# Side-chain edits in a minibinder against the Smoothievirus head-to-tail stopper

The binder covers a surface of the Smoothievirus head-to-tail stopper built mainly from β-strands, with adjoining loops and a helical stretch. Valine, leucine, proline and glycine residues lie there among charged and aromatic side chains.

Target sequence: MIQRFEWTEIADEVTGDEPQGYRTTEGPVLVQLVDRLSAGFSDEVTRVYRVVFASGVVKHYRVGGWRDSYEAEFNVDTVTEVTPREVIAYEWEDA

Starting design, a minibinder of 69 residues: MEKVIVVPLGENVYAFVEPDPEDPSRLAAHYIFIGKDGKKYVNFEVKYYNSKEALIAAMKALVKELEAQ

Predicted complex (target, then binder):
């Protein structure tokens, strides 16, 4: 299980699309930022991370928190396991 | 929390590289193969190498194999 303090470190460092490896109490994990969920004008930041565990299990977590403007540090409030859902979107082209 | 070295070997293929915690004279490579959609399939394999040269040779061979598809 990835602890909350570990999530704070991950969220502070994994801010781009590049995956990062970490050693946790459960062994090495590969973490990748896969989505950013904006809350409009809020200082709250919500991100979705994909985590690949040493067992081969893949899980996704929605991580919510806020960024300290003085320290530029991301503070994790919530971590919720989530699953992706496919949606259909259309782009319209000239006939 | 300690970072590990991640080596990209191809599209959706990665390796974690670290000294073997139980035998620091060896290098452990954790190979991760992520399926196309990223959620349904991951293949994971751990291999050990007695030197950096052996590890590099194995990774080069794997990259060539992946490029051939």
């Amino acid at each position: 299980m990835i602890q909350r303090f570990e999530w704070t470190e991950i969220a502070d460092e994994v801010t781009g699309d590049e995956p990062q490896g970490y050693r946790t109490t459960e062994g090495p994990v590969l973490v990748q930022l896969v989505d950013r969920l904006s809350a409009g004008f809020s200082d709250e930041v919500t991100r979705v991370y994909r985590v690949v565990f040493a067992s081969g299990v893949v899980k996704h977590y929605r991580v919510g928190g806020w960024r300290d403007s003085y320290e530029a540090e991301f503070n994790v409030d919530t971590v919720t396991e989530v699953t992706p859902r496919e949606v259909i979107a259309y782009e319209w082209e000239d006939a | 929390m300690e970072k590990v070295i991640v080596v990209p070997l191809g599209e959706n293929v990665y390796a974690f590289v670290e000294p073997d915690p139980e035998d620091p004279s060896r290098l452990a490579a954790h190979y991760i193969f992520i399926g196309k959609d990223g959620k349904k399939y991951v293949n994971f394999e751990v291999k050990y190498y007695n030197s950096k040269e052996a590890l590099i040779a194995a990774m080069k061979a794997l990259v060539k194999e992946l490029e051939a598809q």

All structures and changes in binding described here come from computation, and none has been measured. Each variant carries one edit and is compared with the parent, meaning the best design up to that point.

1. M1K, in the loop at the binder's N-terminus, scores below the parent. A flexible nonpolar side chain gives way to a positively charged one. Neither the starting design nor this variant can be placed reliably on the target, so contacts cannot explain the decline.

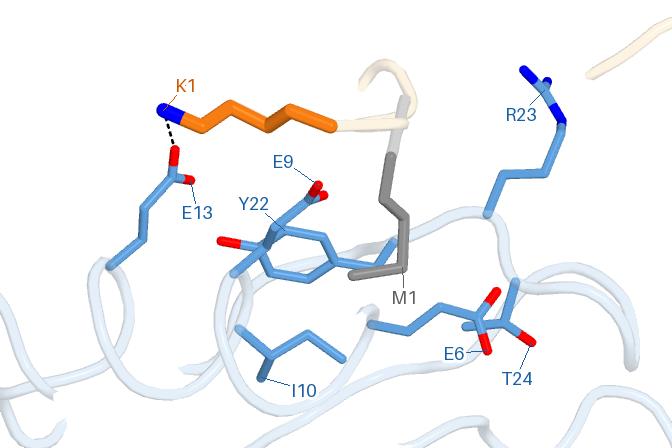
Binder edit M1K, with the old side chain in gray, the new one in orange and target residues, including E6, E9, I10 and Y22, in blue. Here and below, any dashes link polar atoms that lie close in one sampled model; the text follows the consensus of the predictions, so the two can differ.

2. K39I scores about level with the parent and is not kept. The edit replaces a charged lysine in a binder loop with a branched hydrocarbon, and the binding geometry is uncertain with either.

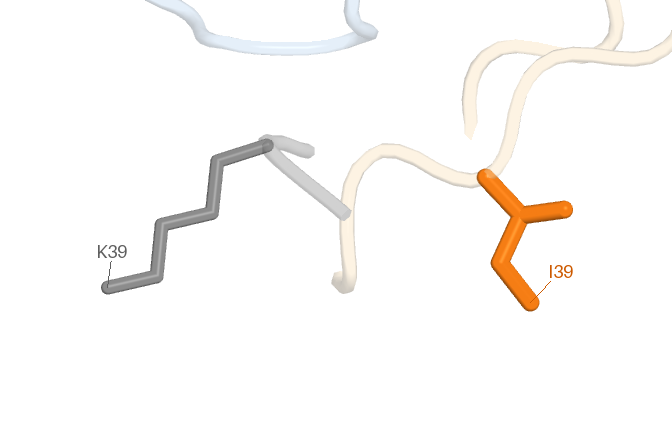
Binder edit K39I, with the old binder laid onto the new pose and no target residue near enough to draw.

3. With K3R, in the N-terminal loop, the binder is predicted to bind worse. Arginine preserves the positive charge but ends in a broader, flat group. Shape may therefore matter here, although there is no dependable model of the complex to show how.

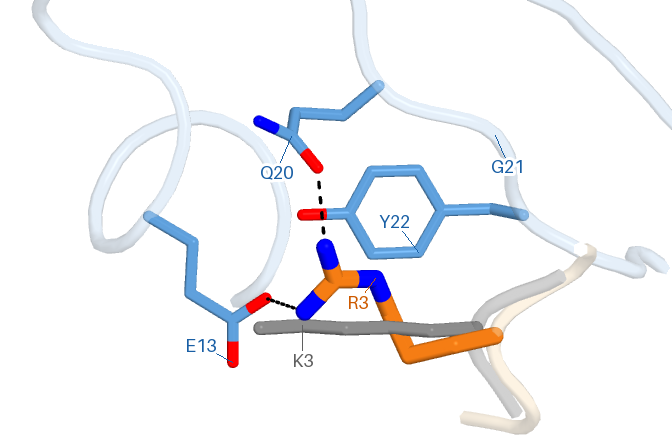
Binder edit K3R beside target E13, Q20, G21 and Y22.

4. V6M, in the binder's first strand, leaves predicted binding essentially unchanged, and valine stays. Methionine is longer and more flexible while still nonpolar, but the binder's placement remains unresolved.

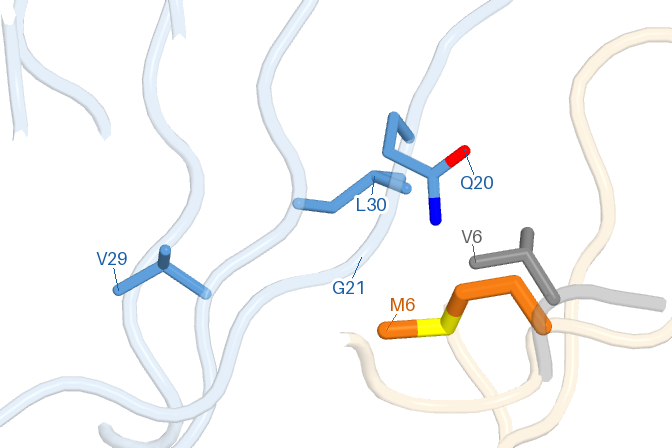
Binder edit V6M with target Q20, G21, V29 and L30.

5. M1H puts a polar ring at the binder's N-terminus and scores below the parent. No contacts can be assigned with confidence. Taken with the lysine variant, the result suggests that polar side chains are poor substitutes for this methionine.

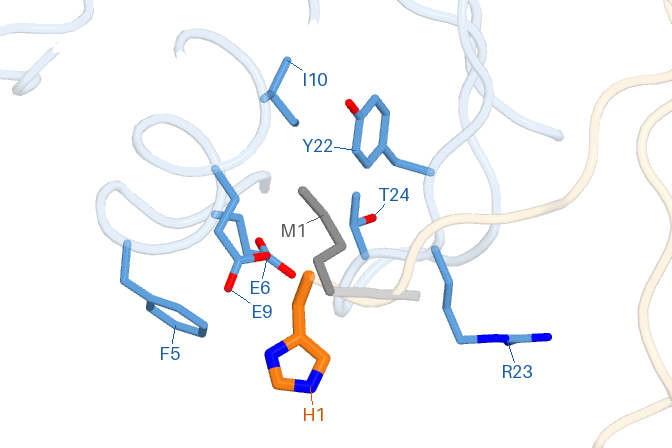
Binder edit M1H among target residues including E6, E9, I10 and Y22.

6. The H30R variant, edited in the third strand, is predicted to bind about as well as the parent and is set aside. The longer, positively charged side chain does not settle how the two proteins meet.

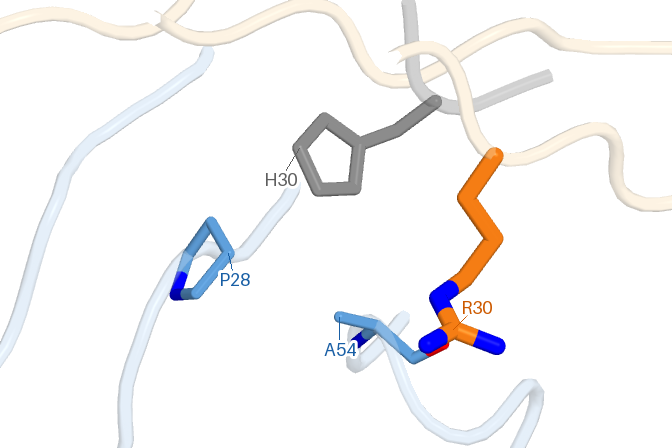
Binder edit H30R near target P28 and A54.

7. For Y14V, in the binder's second strand, the prediction is worse binding. Valine generally suits strands, but it lacks the reach, ring and hydroxyl of tyrosine. Without a trustworthy pose, it is unclear which loss matters.

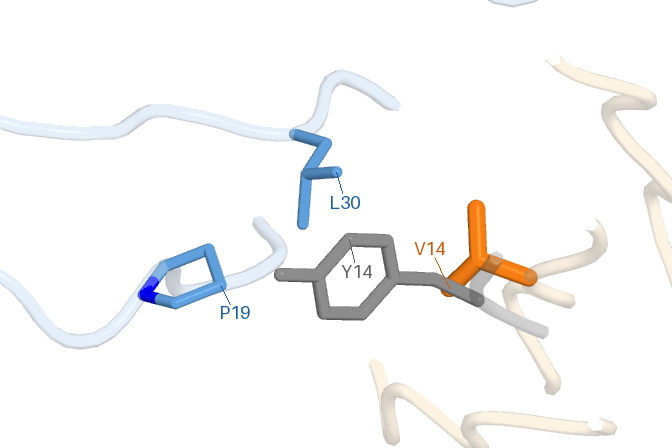
Binder edit Y14V with target P19 and L30.

8. V4W, in the N-terminal loop, scores below the parent, which is still the starting design. The bulky indole may be hard to accommodate in place of valine, though the modelled complexes are too uncertain to confirm this.

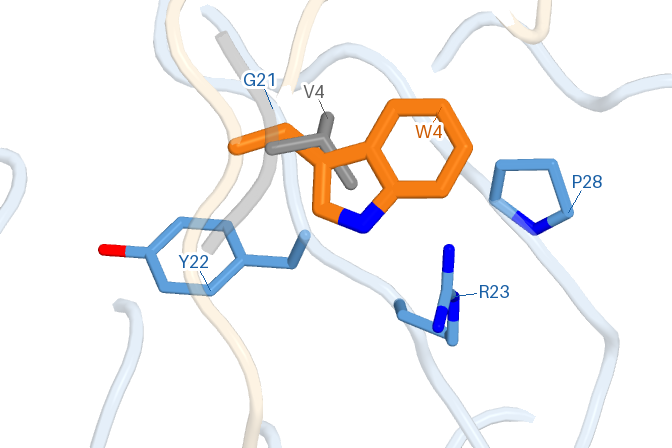
Binder edit V4W beside target G21, Y22, R23 and P28.

9. V42A, in a binder loop, scores above the parent and is carried forward. The binder now adopts a well-defined pose, in which the backbone of A42 hydrogen-bonds to the backbone of target G56. Since this bond involves no side-chain atoms, a plausible inference is that removing valine's branches lets the two main chains approach each other.

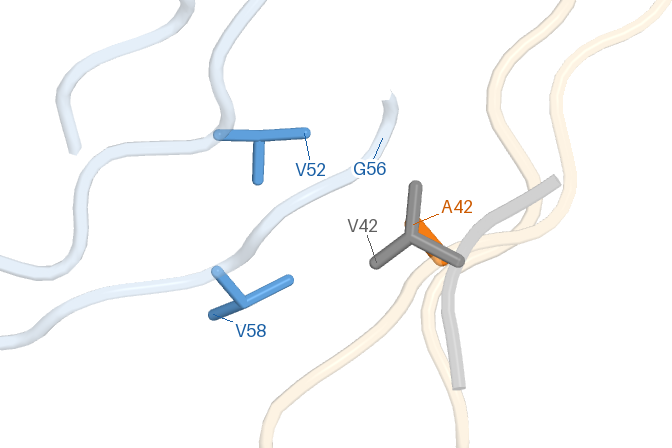
Binder edit V42A with target V52, G56 and V58.

10. With F16L, in the second strand, the binder is predicted to bind far better, and this variant becomes the parent. Phenylalanine lies against target G21, P28, V29 and L30, and leucine keeps all of these except G21. Elsewhere, binder E18 comes to rest against target R23, and binder I32 against target V52. The smaller aliphatic side chain probably covers the nonpolar patch adequately while allowing the surrounding strands to settle closer.

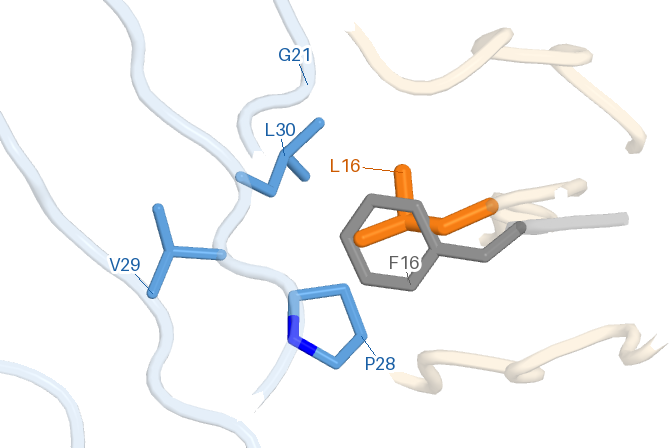
Binder edit F16L with target G21, P28, V29 and L30.

11. F44V, in the fourth strand, scores above the parent and is retained alongside V42A and F16L. Phenylalanine contacts target V52, F53 and A54, whereas valine sits against A54 and G56. New packing also appears between binder V4 and target P28, binder H30 and target A54, and binder K39 and target P84. These scattered gains suggest that a compact side chain here improves the seating of the whole binder.

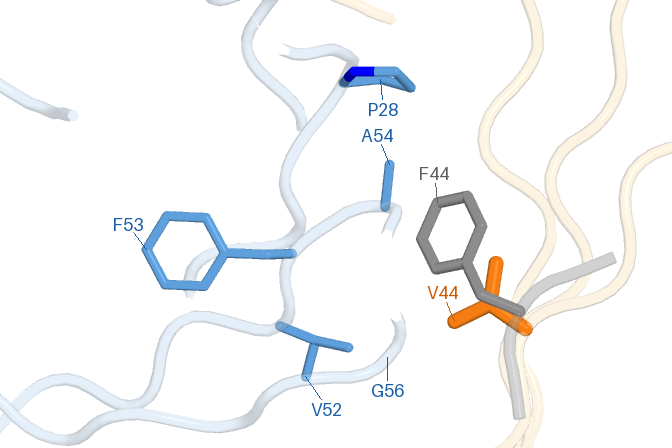
Binder edit F44V with target P28, V52, F53, A54 and G56.

12. Y41N, in a binder loop, makes no appreciable difference to predicted binding and is not adopted. Asparagine keeps tyrosine's contact with target V57 and also touches G56, but the main-chain hydrogen bond between binder K40 and target V58 disappears. The gain and loss may offset each other.

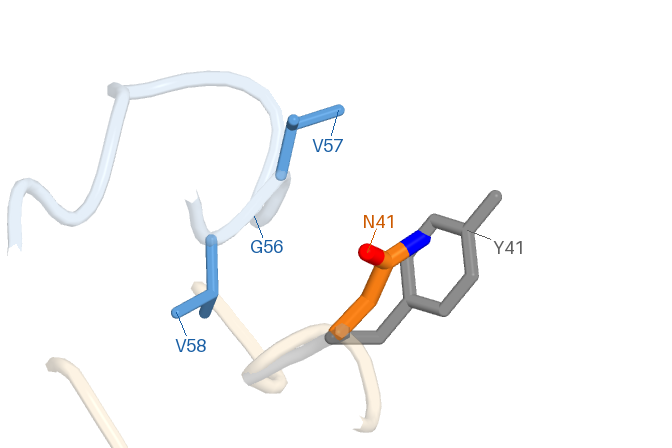
Binder edit Y41N beside target G56, V57 and V58.

13. G38P, in the same loop, scores on a par with the parent, so glycine remains. Glycine only grazes target R50, V58 and H60, while proline rests against target P84. However, binder K40 loses its backbone bond to target V58, and binder V44 its contact with target G56. Proline's restricted backbone may shift the loop enough to cancel any benefit from the new packing.

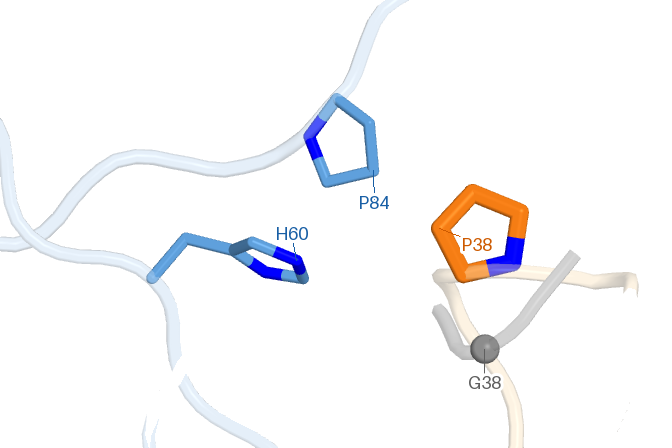
Binder edit G38P near target H60 and P84.

14. The loop variant K39S is predicted to bind much like the parent, which is left as it is. Lysine lies along target P84 and forms a salt bridge with E86, whereas serine makes only glancing contact with target V58, H60 and P84. The salt bridge apparently contributes little, as is common where water competes for charged groups.

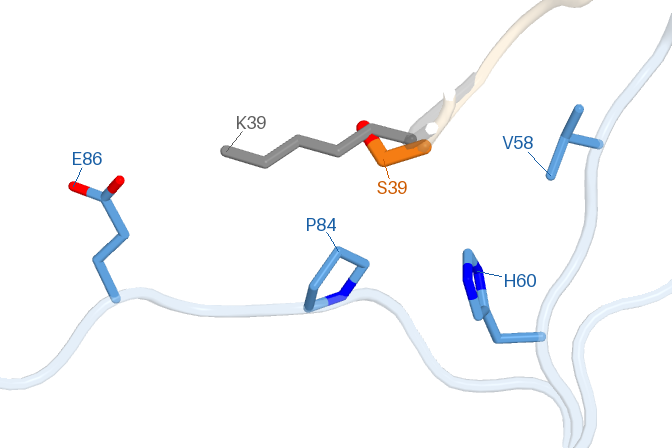
Binder edit K39S with target V58, H60, P84 and E86.

15. M1W, at the N-terminus, scores below the parent. Methionine nestles against target E6, I10 and Y22, with a backbone hydrogen bond to E9. Tryptophan keeps that packing and extends it to target I2 and T24, but hydrogen-bonds to E6 instead of E9. Because lysine and histidine also score below their parent, the position seems to favor a slender, flexible, nonpolar side chain, even over one that touches more of the target.

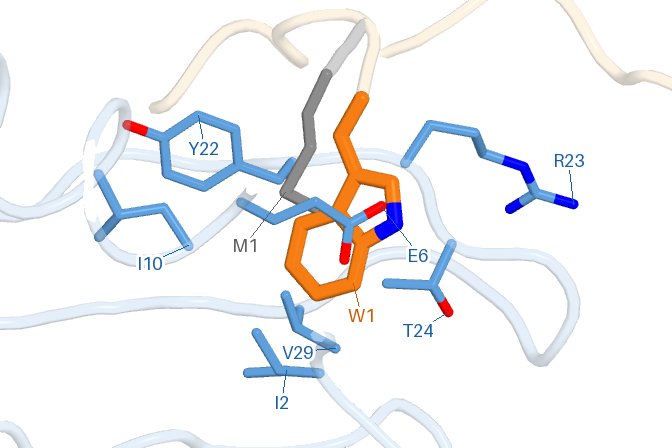
Binder edit M1W among target residues including I2, E6, I10, Y22 and T24.

16. With L16W, in the second strand, the binder is predicted to bind worse, and leucine is kept. Tryptophan maintains the contacts with target P28, V29 and L30 and adds A54, while binder E2 gains a salt bridge with target R23. Yet binder V6, E18 and H30 lose their packing against target Q20, R23 and P28, respectively. Like phenylalanine before it, the large ring appears to keep other binder residues from seating fully.

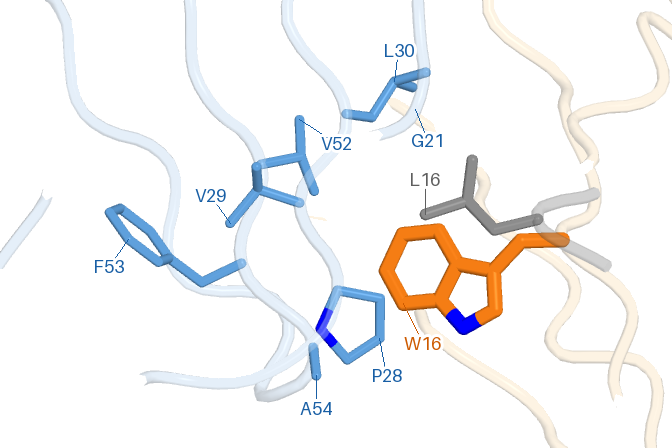
Binder edit L16W among target residues including P28, V29, L30 and A54.

The best design overall combines V42A, F16L and F44V. It scores far above the starting design, and its interface is predicted with confidence.

Final sequence: MEKVIVVPLGENVYALVEPDPEDPSRLAAHYIFIGKDGKKYANVEVKYYNSKEALIAAMKALVKELEAQ

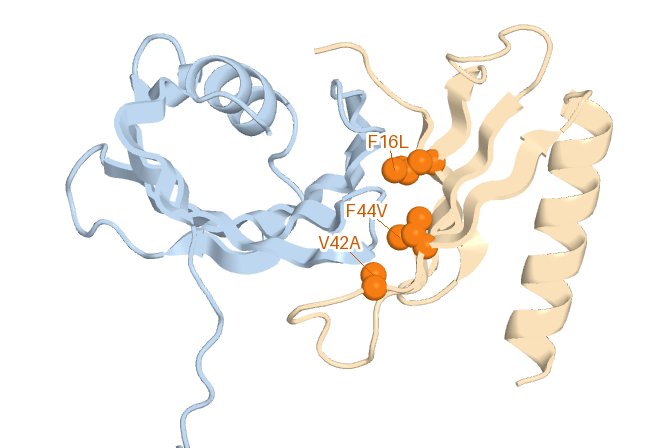
The final complex, with the target in pale blue, the binder in pale orange and the side chains changed by F16L, V42A and F44V as orange spheres.

The predictions favor a binder that brings compact nonpolar side chains to this target's strands and hydrogen-bonds to its backbone. Binder L16 covers target P28, V29 and L30, and leucine scores above both aromatic residues tried there. Binder V6, Y14 and I32 also gather around target L30, while I32 and I34 meet target V52. Near target G56, alanine is preferred to valine at binder position 42, and valine to phenylalanine at 44. Main-chain hydrogen bonds join binder K40 and A42 to target V58 and G56, and binder E2 and V4 to target R23 and G21.

At the N-terminus, the predictions favor methionine at position 1, against target E6, I10 and Y22. They also favor keeping K3, which pairs with target E13 in the final model, along with a small V4 and the tyrosine at 14, although these preferences come from variants whose poses are uncertain. Binder E18 forms a salt bridge with target R23, but no variant tests it. The edits tried at binder positions 6, 30, 38, 39 and 41 make little predicted difference. The main things to avoid are lysine or histidine at position 1 and bulky aromatics at 1, 4, 16 and 44, since a side chain that touches more of the target can still lower predicted binding.